# Side-chain replacements in a minibinder against Coemansia profilin

The target is profilin, an actin-binding protein, from the fungus Coemansia. The site lies mainly on the helices near the two ends of its sequence, together with neighbouring strand and loop residues, and is rich in aromatic side chains.

Target sequence: MSGWDQYVQQIASMGGVEKVAIVGEYHDASTNAVQKSVWAKNSGFKDDAASTKCLLDLLDFQNNIPTFQASGIYPEPNVKFMFVRPDENYIVGKKNQDTLYVVSFKQGVFVVIHNSEGVAGNILNTVNKLADHIRTSYGA

Starting minibinder, 75 residues: SPLTPEEVAEARRLLRRKIREAIRSGMPVASVPPNVFREVKGEPESSDDYWERLDQQAKIFAEVAREVEAEEAAR

In silico complex, binder last:
Amino acid sequence: MSGWDQYVQQIASMGGVEKVAIVGEYHDASTNAVQKSVWAKNSGFKDDAASTKCLLDLLDFQNNIPTFQASGIYPEPNVKFMFVRPDENYIVGKKNQDTLYVVSFKQGVFVVIHNSEGVAGNILNTVNKLADHIRTSYGA
Amino acid sequence: SPLTPEEVAEARRLLRRKIREAIRSGMPVASVPPNVFREVKGEPESSDDYWERLDQQAKIFAEVAREVEAEEAAR
């Protein structure tokens, strides 16, 4: 079990949390290209190519705020969350009683969806604290 | 409970290997998951224990990364 899997399990154990992913990117020296991939997720997110692409596209969320405001946030194919608010390192989306957070830790993001049983303040604070821990580890 | 000196030493050895492997593969240090405390210590006893271990782990990771980066740059 990787350290990324351990972070996913920590968040997924919180009440009301249904879907958790960590998506990251790194430079591949052999190809001199940026590689994006899902570093870890729970079973809430599907494994197919379309679902994976939706998650990978969230890596660049900070450059897409106007698009999210106009057209919504799609963490999964054909699943639209209404953009609620940005912050320096995260965004919040809502769909019916579900809440979406996309939280940056520099080289990657947490993608978290919880239902109405989830305590939004506690979940977001936990994800932000994990993101801060990762940034501190990397000297950011 | 914080990592013992033996657990810190083991965490440092593990992180040095992982970070060196990443650098030599052309991967960023930030692609290495910083959390290895479960590999060197059991499950945390409480929420406060978990966060305390993460704080300690972040300091260990940052220190080791600087050391390995300097060593590889000097090579």
């Amino acid at each position: 079990m990787s350290g990324w899997d351990q972070y996913v399990q920590q968040i997924a154990s919180m009440g009301g949390v249904e879907k958790v992913a960590i998506v990251g990117e790194y430079h591949d020296a052999s190809t001199n290209a940026v590689q994006k991939s899902v570093w870890a997720k729970n079973s809430g997110f599907k494994d197919d190519a379309a679902s994976t692409k939706c998650l990978l596209d969230l890596l660049d969320f900070q450059n897409n705020i106007p698009t999210f405001q106009a057209s919504g946030i799609y963490p999964e194919p054909n699943v639209k969350f209404m953009f609620v608010r940005p912050d320096e390192n995260y965004i919040v989306g809502k769909k019916n009683q579900d809440t979406l957070y996309v939280v940056s830790f520099k080289q990657g993001v947490f993608v978290v969806i919880h239902n109405s049983e989830g305590v939004a303040g506690n979940i977001l604070n936990t994800v932000n604290k994990l993101a801060d821990h990762i940034r501190t580890s990397y000297g950011a | 409970s914080p990592l013992t000196p033996e657990e810190v030493a083991e965490a440092r050895r593990l992180l040095r290997r992982k970070i060196r492997e990443a650098i030599r593969s052309g991967m960023p240090v930030a692609s290495v998951p910083p959390n290895v405390f479960r590999e060197v210590k059991g499950e945390p006893e409480s929420s406060d224990d978990y966060w305390e271990r993460l704080d300690q782990q972040a300091k260990i990771f940052a220190e080791v990364a600087r050391e390995v980066e300097a060593e590889e740059a000097a090579r």

All structures and binding outcomes here come from computed predictions, not from measurement. Each variant is made from, and compared with, the best design so far, called the working design. Replacements always refer to the binder.

## p.Val36Ile + p.Arg53Leu

Once these replacements are made, the predicted interaction is undermined. Neither binder Val36, in the loop, nor Arg53, in helix 2, has a steady target contact beforehand, and the variant cannot be placed reliably, so contacts do not explain the loss.

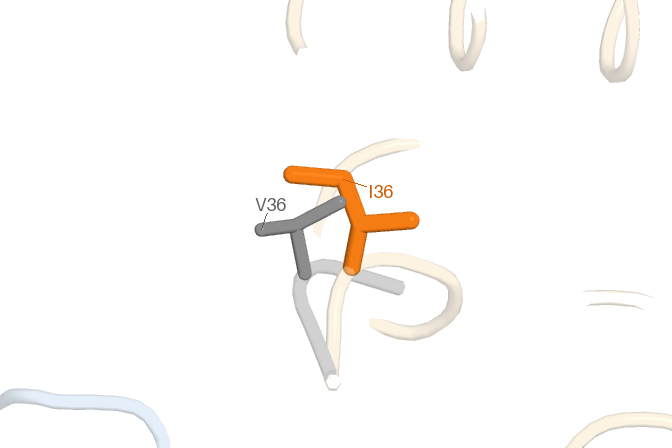
Close-up of p.Val36Ile, with the old side chain gray and the new one orange; target residues, blue in close-ups, are too distant to appear. Dashes in these pictures mark polar contacts in a single prediction; the description keeps to bonds found in a majority of the models.

## p.Pro28Tyr + p.Trp51Leu

All told, this variant is predicted to bind far more weakly. In the working design, loop residue Pro28 rests on target Tyr26, and Trp51 of helix 2 covers target Thr126, Lys129 and Leu130. Leucine may be too small to cover that surface, although the new pose is uncertain and neither replacement is isolated.

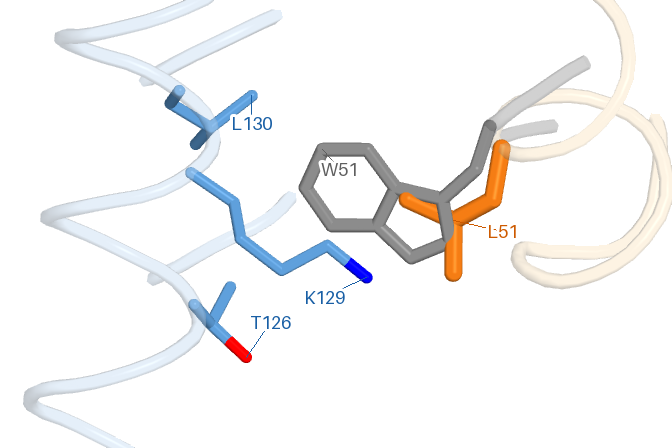
The p.Trp51Leu replacement, laid onto the earlier pose, beside target Thr126, Lys129 and Leu130.

## p.Pro28Tyr + p.Asn35Ser

The model estimates that this pair greatly diminishes binding, and it gives no dependable pose. Both original loop residues touch the target, Pro28 at target Tyr26 and Asn35 at target Tyr7. Removing proline may loosen the loop, while serine offers less reach than asparagine.

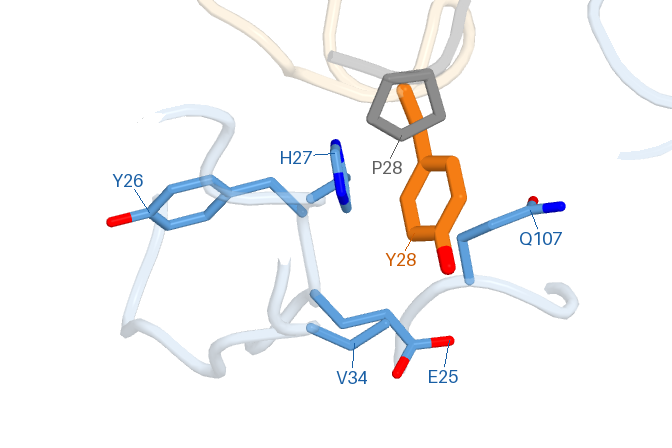
The p.Pro28Tyr replacement near target Tyr26, His27 and Gln107.

## p.Ala30Glu + p.Phe61Tyr

With these replacements, the modelled interaction weakens and its geometry becomes uncertain. Binder Ala30 normally lies against target Gln107 and Tyr138, with a backbone hydrogen bond to the latter, while Phe61 of helix 2 meets target Ser137 and Tyr138. An added charge or hydroxyl may be hard to accommodate around this shared tyrosine.

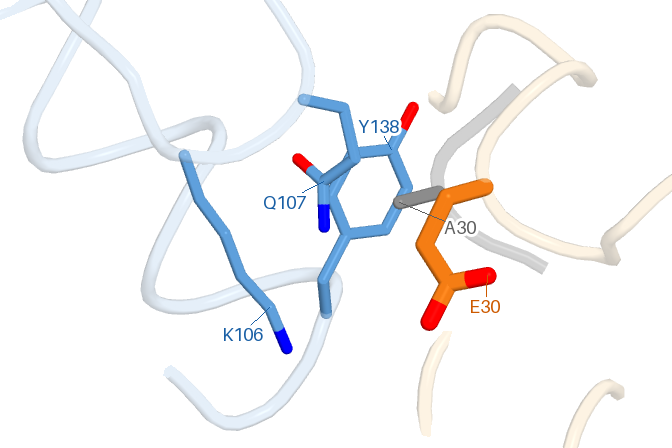
The p.Ala30Glu replacement beside target Lys106, Gln107 and Tyr138.

## p.Pro33Val + p.Ala62Ser

Overall, this variant is expected to bind more weakly. Binder Pro33 sits against target Gly3 and Trp4, whereas Ala62 of helix 2 only grazes target Thr136 and Ser137. Proline rings pair well with aromatic faces, so losing one is a plausible cause, but no reliable pose confirms it.

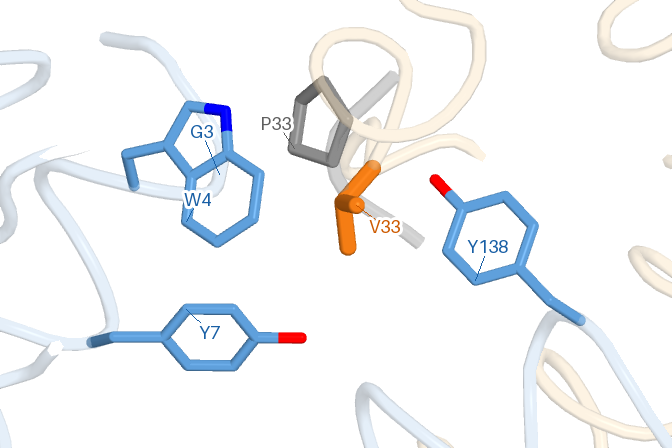
The p.Pro33Val replacement among target Gly3, Trp4, Tyr7 and Tyr138.

## p.Glu45Gly + p.Trp51Leu

By the model's estimate, binding falls sharply, and the variant's placement is unresolved. Binder Glu45, in the loop, has no stable target partner. A second large loss involving p.Trp51Leu points to the tryptophan's broad contact with the target helix, though glycine could also make the loop too flexible.

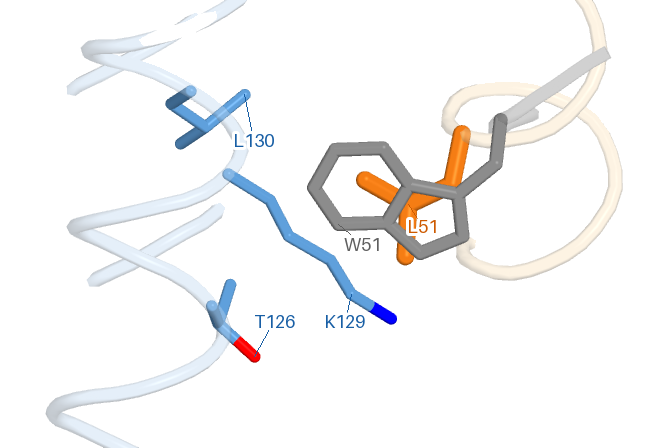
The p.Trp51Leu replacement with target Thr126, Lys129 and Leu130.

## p.Val32Phe + p.Phe61Tyr

Once this pair is introduced, the computed interaction is undermined and no clear pose emerges. Binder Val32 originally bonds through its backbone to target Tyr138, which binder Phe61 also touches. Either a bulky loop residue or the added hydroxyl could disturb that arrangement.

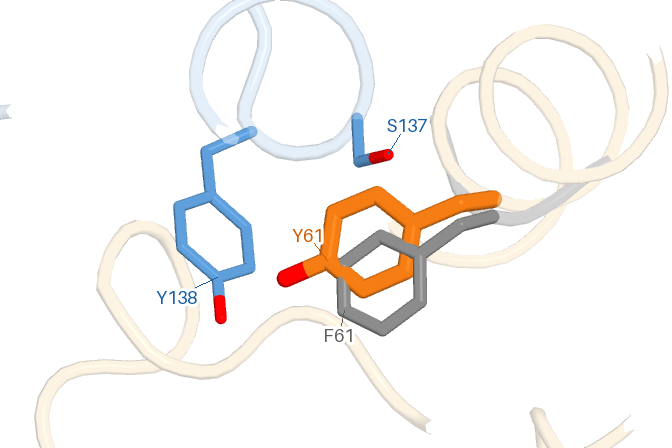
The p.Phe61Tyr replacement, laid onto the earlier pose, beside target Ser137 and Tyr138.

## p.Ala30Leu + p.Ser31Thr

Taken together, these replacements give much weaker predicted binding. Binder Ala30 fits against target Gln107 and Tyr138, and binder Ser31 brushes target Trp4, Trp39 and Tyr138. Larger, branched side chains may push the loop away from its backbone hydrogen bond, although the new contacts cannot be assigned.

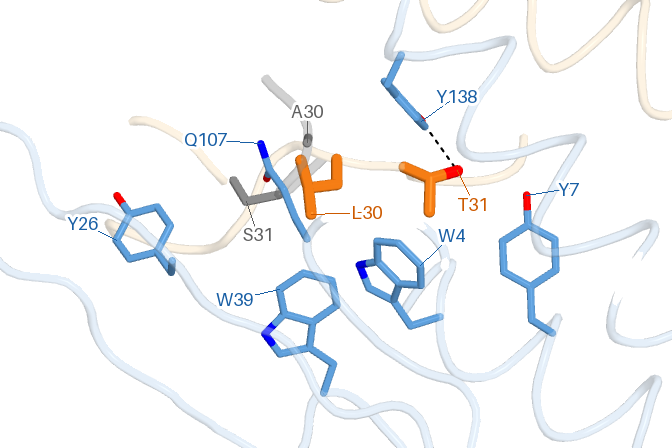
The p.Ala30Leu + p.Ser31Thr replacements near target Trp4, Trp39, Gln107 and Tyr138.

## p.Ser31Phe + p.Arg38Gln

The model estimates that binding is about unchanged. Where serine made only glancing contact, binder Phe31 lies against target Tyr26 and Trp39 and forms a backbone hydrogen bond to target Trp4. Binder Gln38 still touches target Gln6 but lacks arginine's hydrogen bond to it, while binder Asn35 gains one. Gains and losses may cancel, and the variant is not retained.

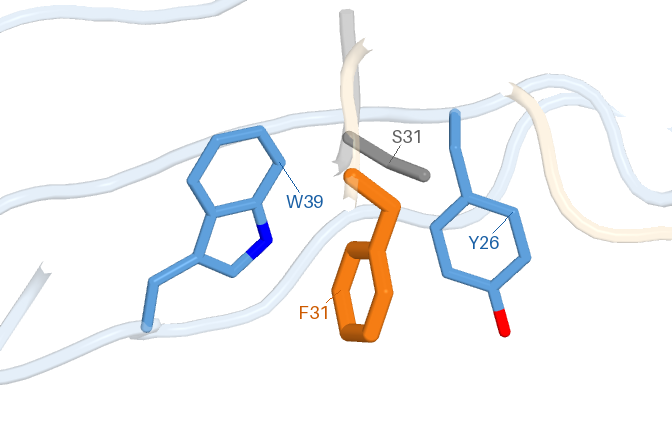
The p.Ser31Phe replacement beside target Tyr26 and Trp39.

## p.Pro34Ile + p.Phe61Thr

After these replacements, the predicted interaction is severely undermined, with no trustworthy pose. Binder Pro34 nestles among target Trp4, Tyr7, Ser137 and Tyr138, and binder Phe61 shares the last two partners. Exchanging both rings for branched side chains probably spoils the fit to this aromatic cluster.

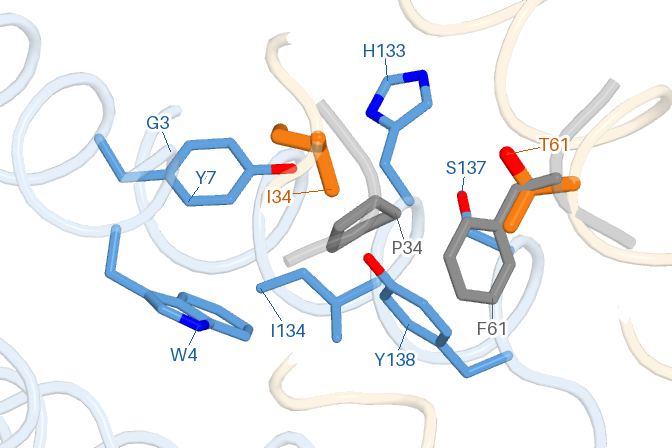
The p.Pro34Ile + p.Phe61Thr replacements among target Trp4, Tyr7, Ser137 and Tyr138.

## p.Leu3Phe + p.Phe37Tyr

All told, this variant is predicted to bind more strongly, and it becomes the working design. Binder position 3 has no steady target contact in either form, but loop residue Tyr37 lightly touches target Gln6, where phenylalanine had no lasting contact. Binder Asn35 gains packing against target Gln6 and a backbone hydrogen bond to target Tyr7, and the bond from binder Arg38 to target Gln6 becomes a backbone one. The benefit may come from the loop settling differently.

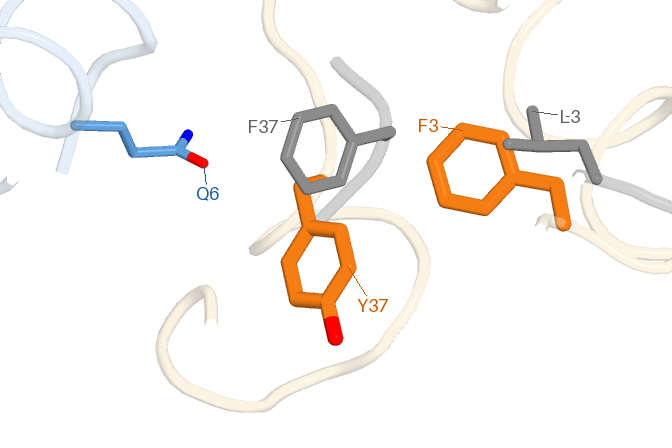
The p.Leu3Phe + p.Phe37Tyr replacements, with target Gln6.

## p.Ala11Leu

The model estimates that this replacement greatly boosts binding, and it is carried forward. Position 11, in helix 1, makes no steady target contact before or after. Elsewhere, binder Pro34 gains packing on target Trp4 and Ile134, binder Asn35 trades its bond to target Tyr7 for contact with target Gly3, and binder Tyr50 leaves target Leu130. The effect appears indirect, perhaps through better internal packing that positions the loop.

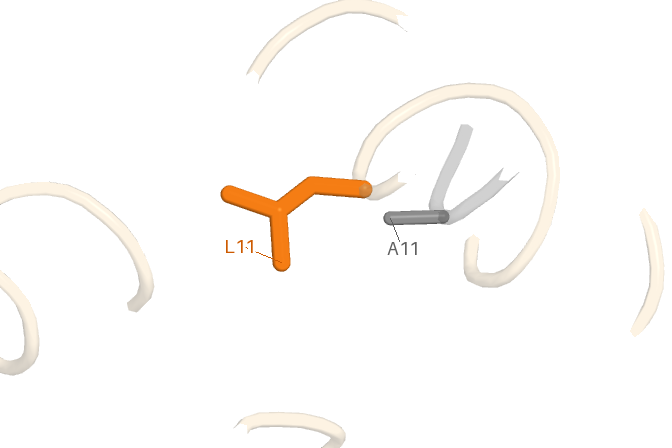
The p.Ala11Leu replacement, with no target residue near enough to draw.

## p.Leu54Phe

Once this replacement is made, the modelled interaction is greatly weakened. Leu54, in helix 2, lies against target His133. The variant has no reliable pose, but a larger, rigid ring plausibly crowds the meeting of the two helices.

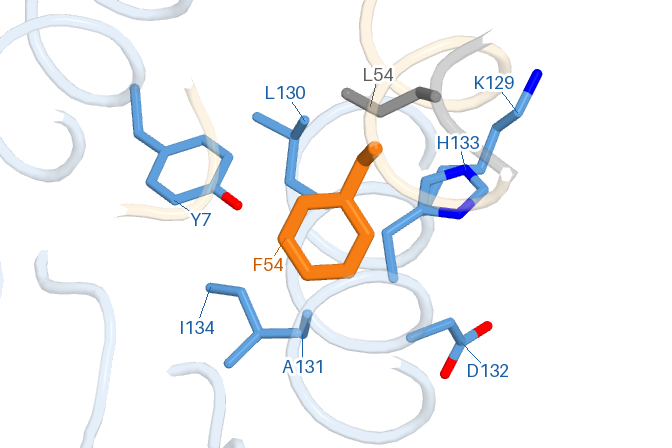
The p.Leu54Phe replacement, laid onto the earlier pose, near target Tyr7, Leu130, His133 and Ile134.

## p.Tyr50Phe + p.Leu54Ile

On balance, this variant is predicted to bind far more weakly. Binder Phe50 loses tyrosine's hydrogen bond to target Gln10 while touching target Gln6, Tyr7, Gln10 and Leu130, and binder Ile54 still meets target His133. Binder Ser47 and Trp51 now bond to target Gln10, and the backbone of binder Glu45 replaces Glu39 in bonding to target Gln6. These new contacts apparently cannot offset the missing hydroxyl, the altered branching, or both.

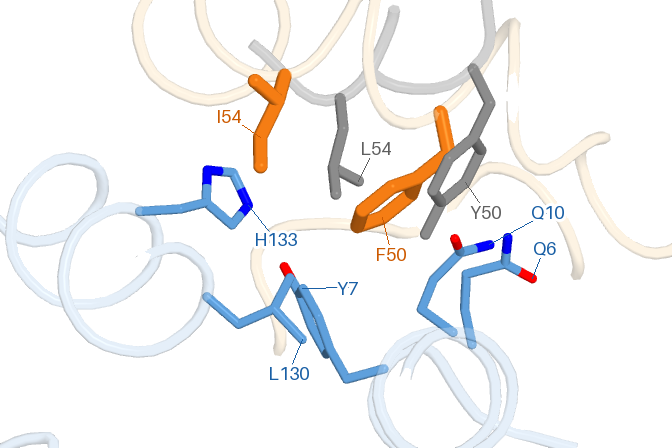
The p.Tyr50Phe + p.Leu54Ile replacements, with the old binder laid onto the new pose, near target Gln10, Leu130 and His133.

## p.Glu21Gln + p.Val36Ile

In the model, this pair diminishes binding substantially. Position 21, in helix 1, remains without a steady partner, and binder Ile36 loses valine's faint contact with target Gln6. Binder Pro34, Asn35 and Glu39 lose contacts with target Trp4, Gly3 and Gln6, respectively, although binder Asn35 regains its bond to target Tyr7 and binder Tyr50 returns to target Leu130. An unfavourable loop shift is one possible cause.

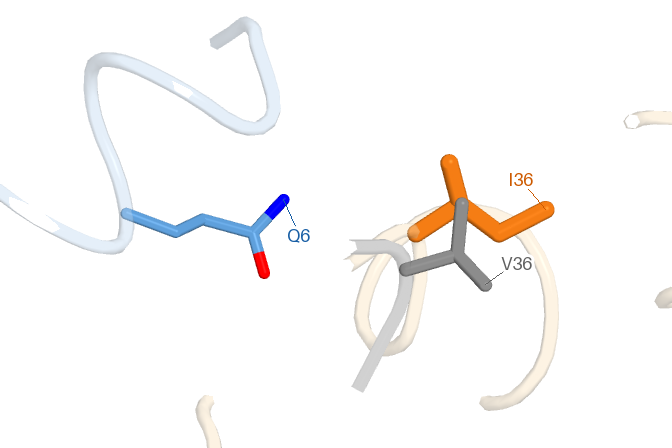
The p.Val36Ile replacement near target Gln6.

## p.Ala30Gly + p.Glu39Gly

With both glycines in place, the predicted interaction is much weaker. Binder Gly30 keeps the backbone hydrogen bond to target Tyr138 but loses alanine's packing there and on target Gln107. Binder Gly39 loses glutamate's hydrogen bond to target Gln6. Added loop flexibility may compound these losses.

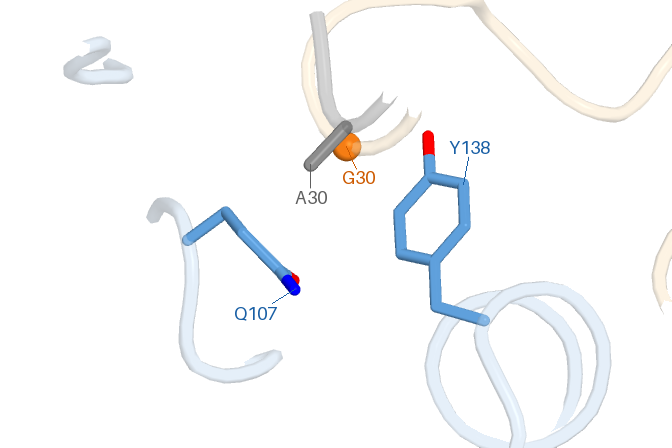
The p.Ala30Gly replacement beside target Gln107 and Tyr138.

## p.Tyr50Ser

This variant is expected to bind far more weakly, and its pose is uncertain. Tyr50, in helix 2, both rests against target Gln10 and hydrogen-bonds to it. Serine retains a hydroxyl but probably lacks the reach and surface to do either job.

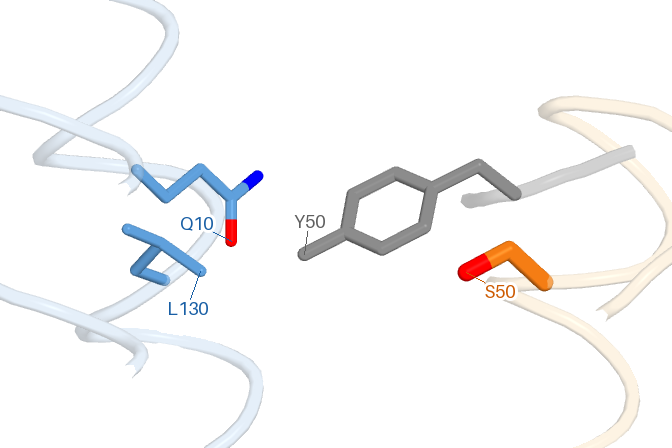
The p.Tyr50Ser replacement beside target Gln10 and Leu130.

## p.Asn35Pro + p.Val36Ile

The model estimates that this pair boosts binding, and both replacements are kept. Binder Pro35 exchanges asparagine's packing on target Gly3 and Tyr7 for a backbone hydrogen bond to target His133. Binder Ile36 lies against target Gln6, Tyr7 and Gln10, whereas valine only grazed the first. Binder Pro34 gains a backbone bond to target Tyr7 and contact with target His133, while binder Arg38 and Glu39 disengage. Since p.Val36Ile also occurs in two variants predicted to be weaker, proline may shape the loop so that isoleucine can reach the target.

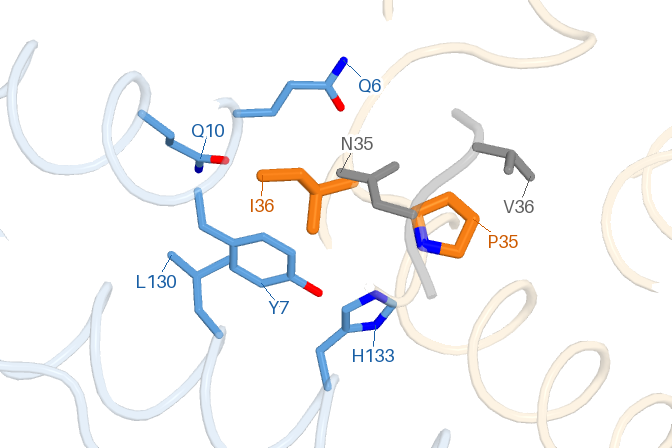
The p.Asn35Pro + p.Val36Ile replacements, with the old binder laid onto the new pose, near target Gln6, Tyr7, Gln10 and His133.

## p.Leu3Phe + p.Ala11Leu + p.Asn35Pro + p.Val36Ile + p.Phe37Tyr

The best design combines these replacements. It is predicted to bind far more strongly than the starting minibinder, and its interface is modelled with confidence.

Final sequence: SPFTPEEVAELRRLLRRKIREAIRSGMPVASVPPPIYREVKGEPESSDDYWERLDQQAKIFAEVAREVEAEEAAR

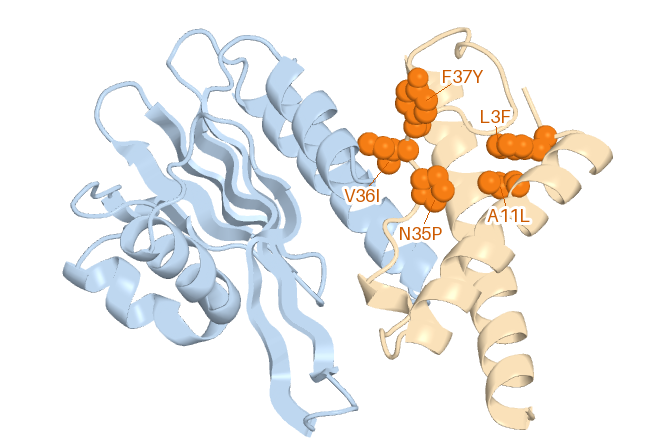
The final complex, with the target pale blue, the binder pale orange and side chains that differ from the start as orange spheres.

The predictions favour a proline-rich binder loop laid across target Trp4, Tyr7, Tyr26, His133 and Tyr138. That loop has prolines at 28 and 33 to 35, a small alanine at 30, and backbone hydrogen bonds from positions 30, 32, 34 and 35. Isoleucine at 36 is favoured alongside Pro35, and Tyr37 adds contact with target Gln6. On helix 2, they favour a hydrogen-bonding aromatic at 50, a broad tryptophan at 51, leucine at 54 and phenylalanine at 61. Away from the interface, leucine at 11 is strongly preferred to alanine.

They disfavour serine at 50 and phenylalanine at 54, each tested alone. Less certainly, because the evidence comes from paired replacements, they also disfavour removing loop prolines, enlarging or deleting the Ala30 side chain, shrinking Trp51 and making Phe61 more polar.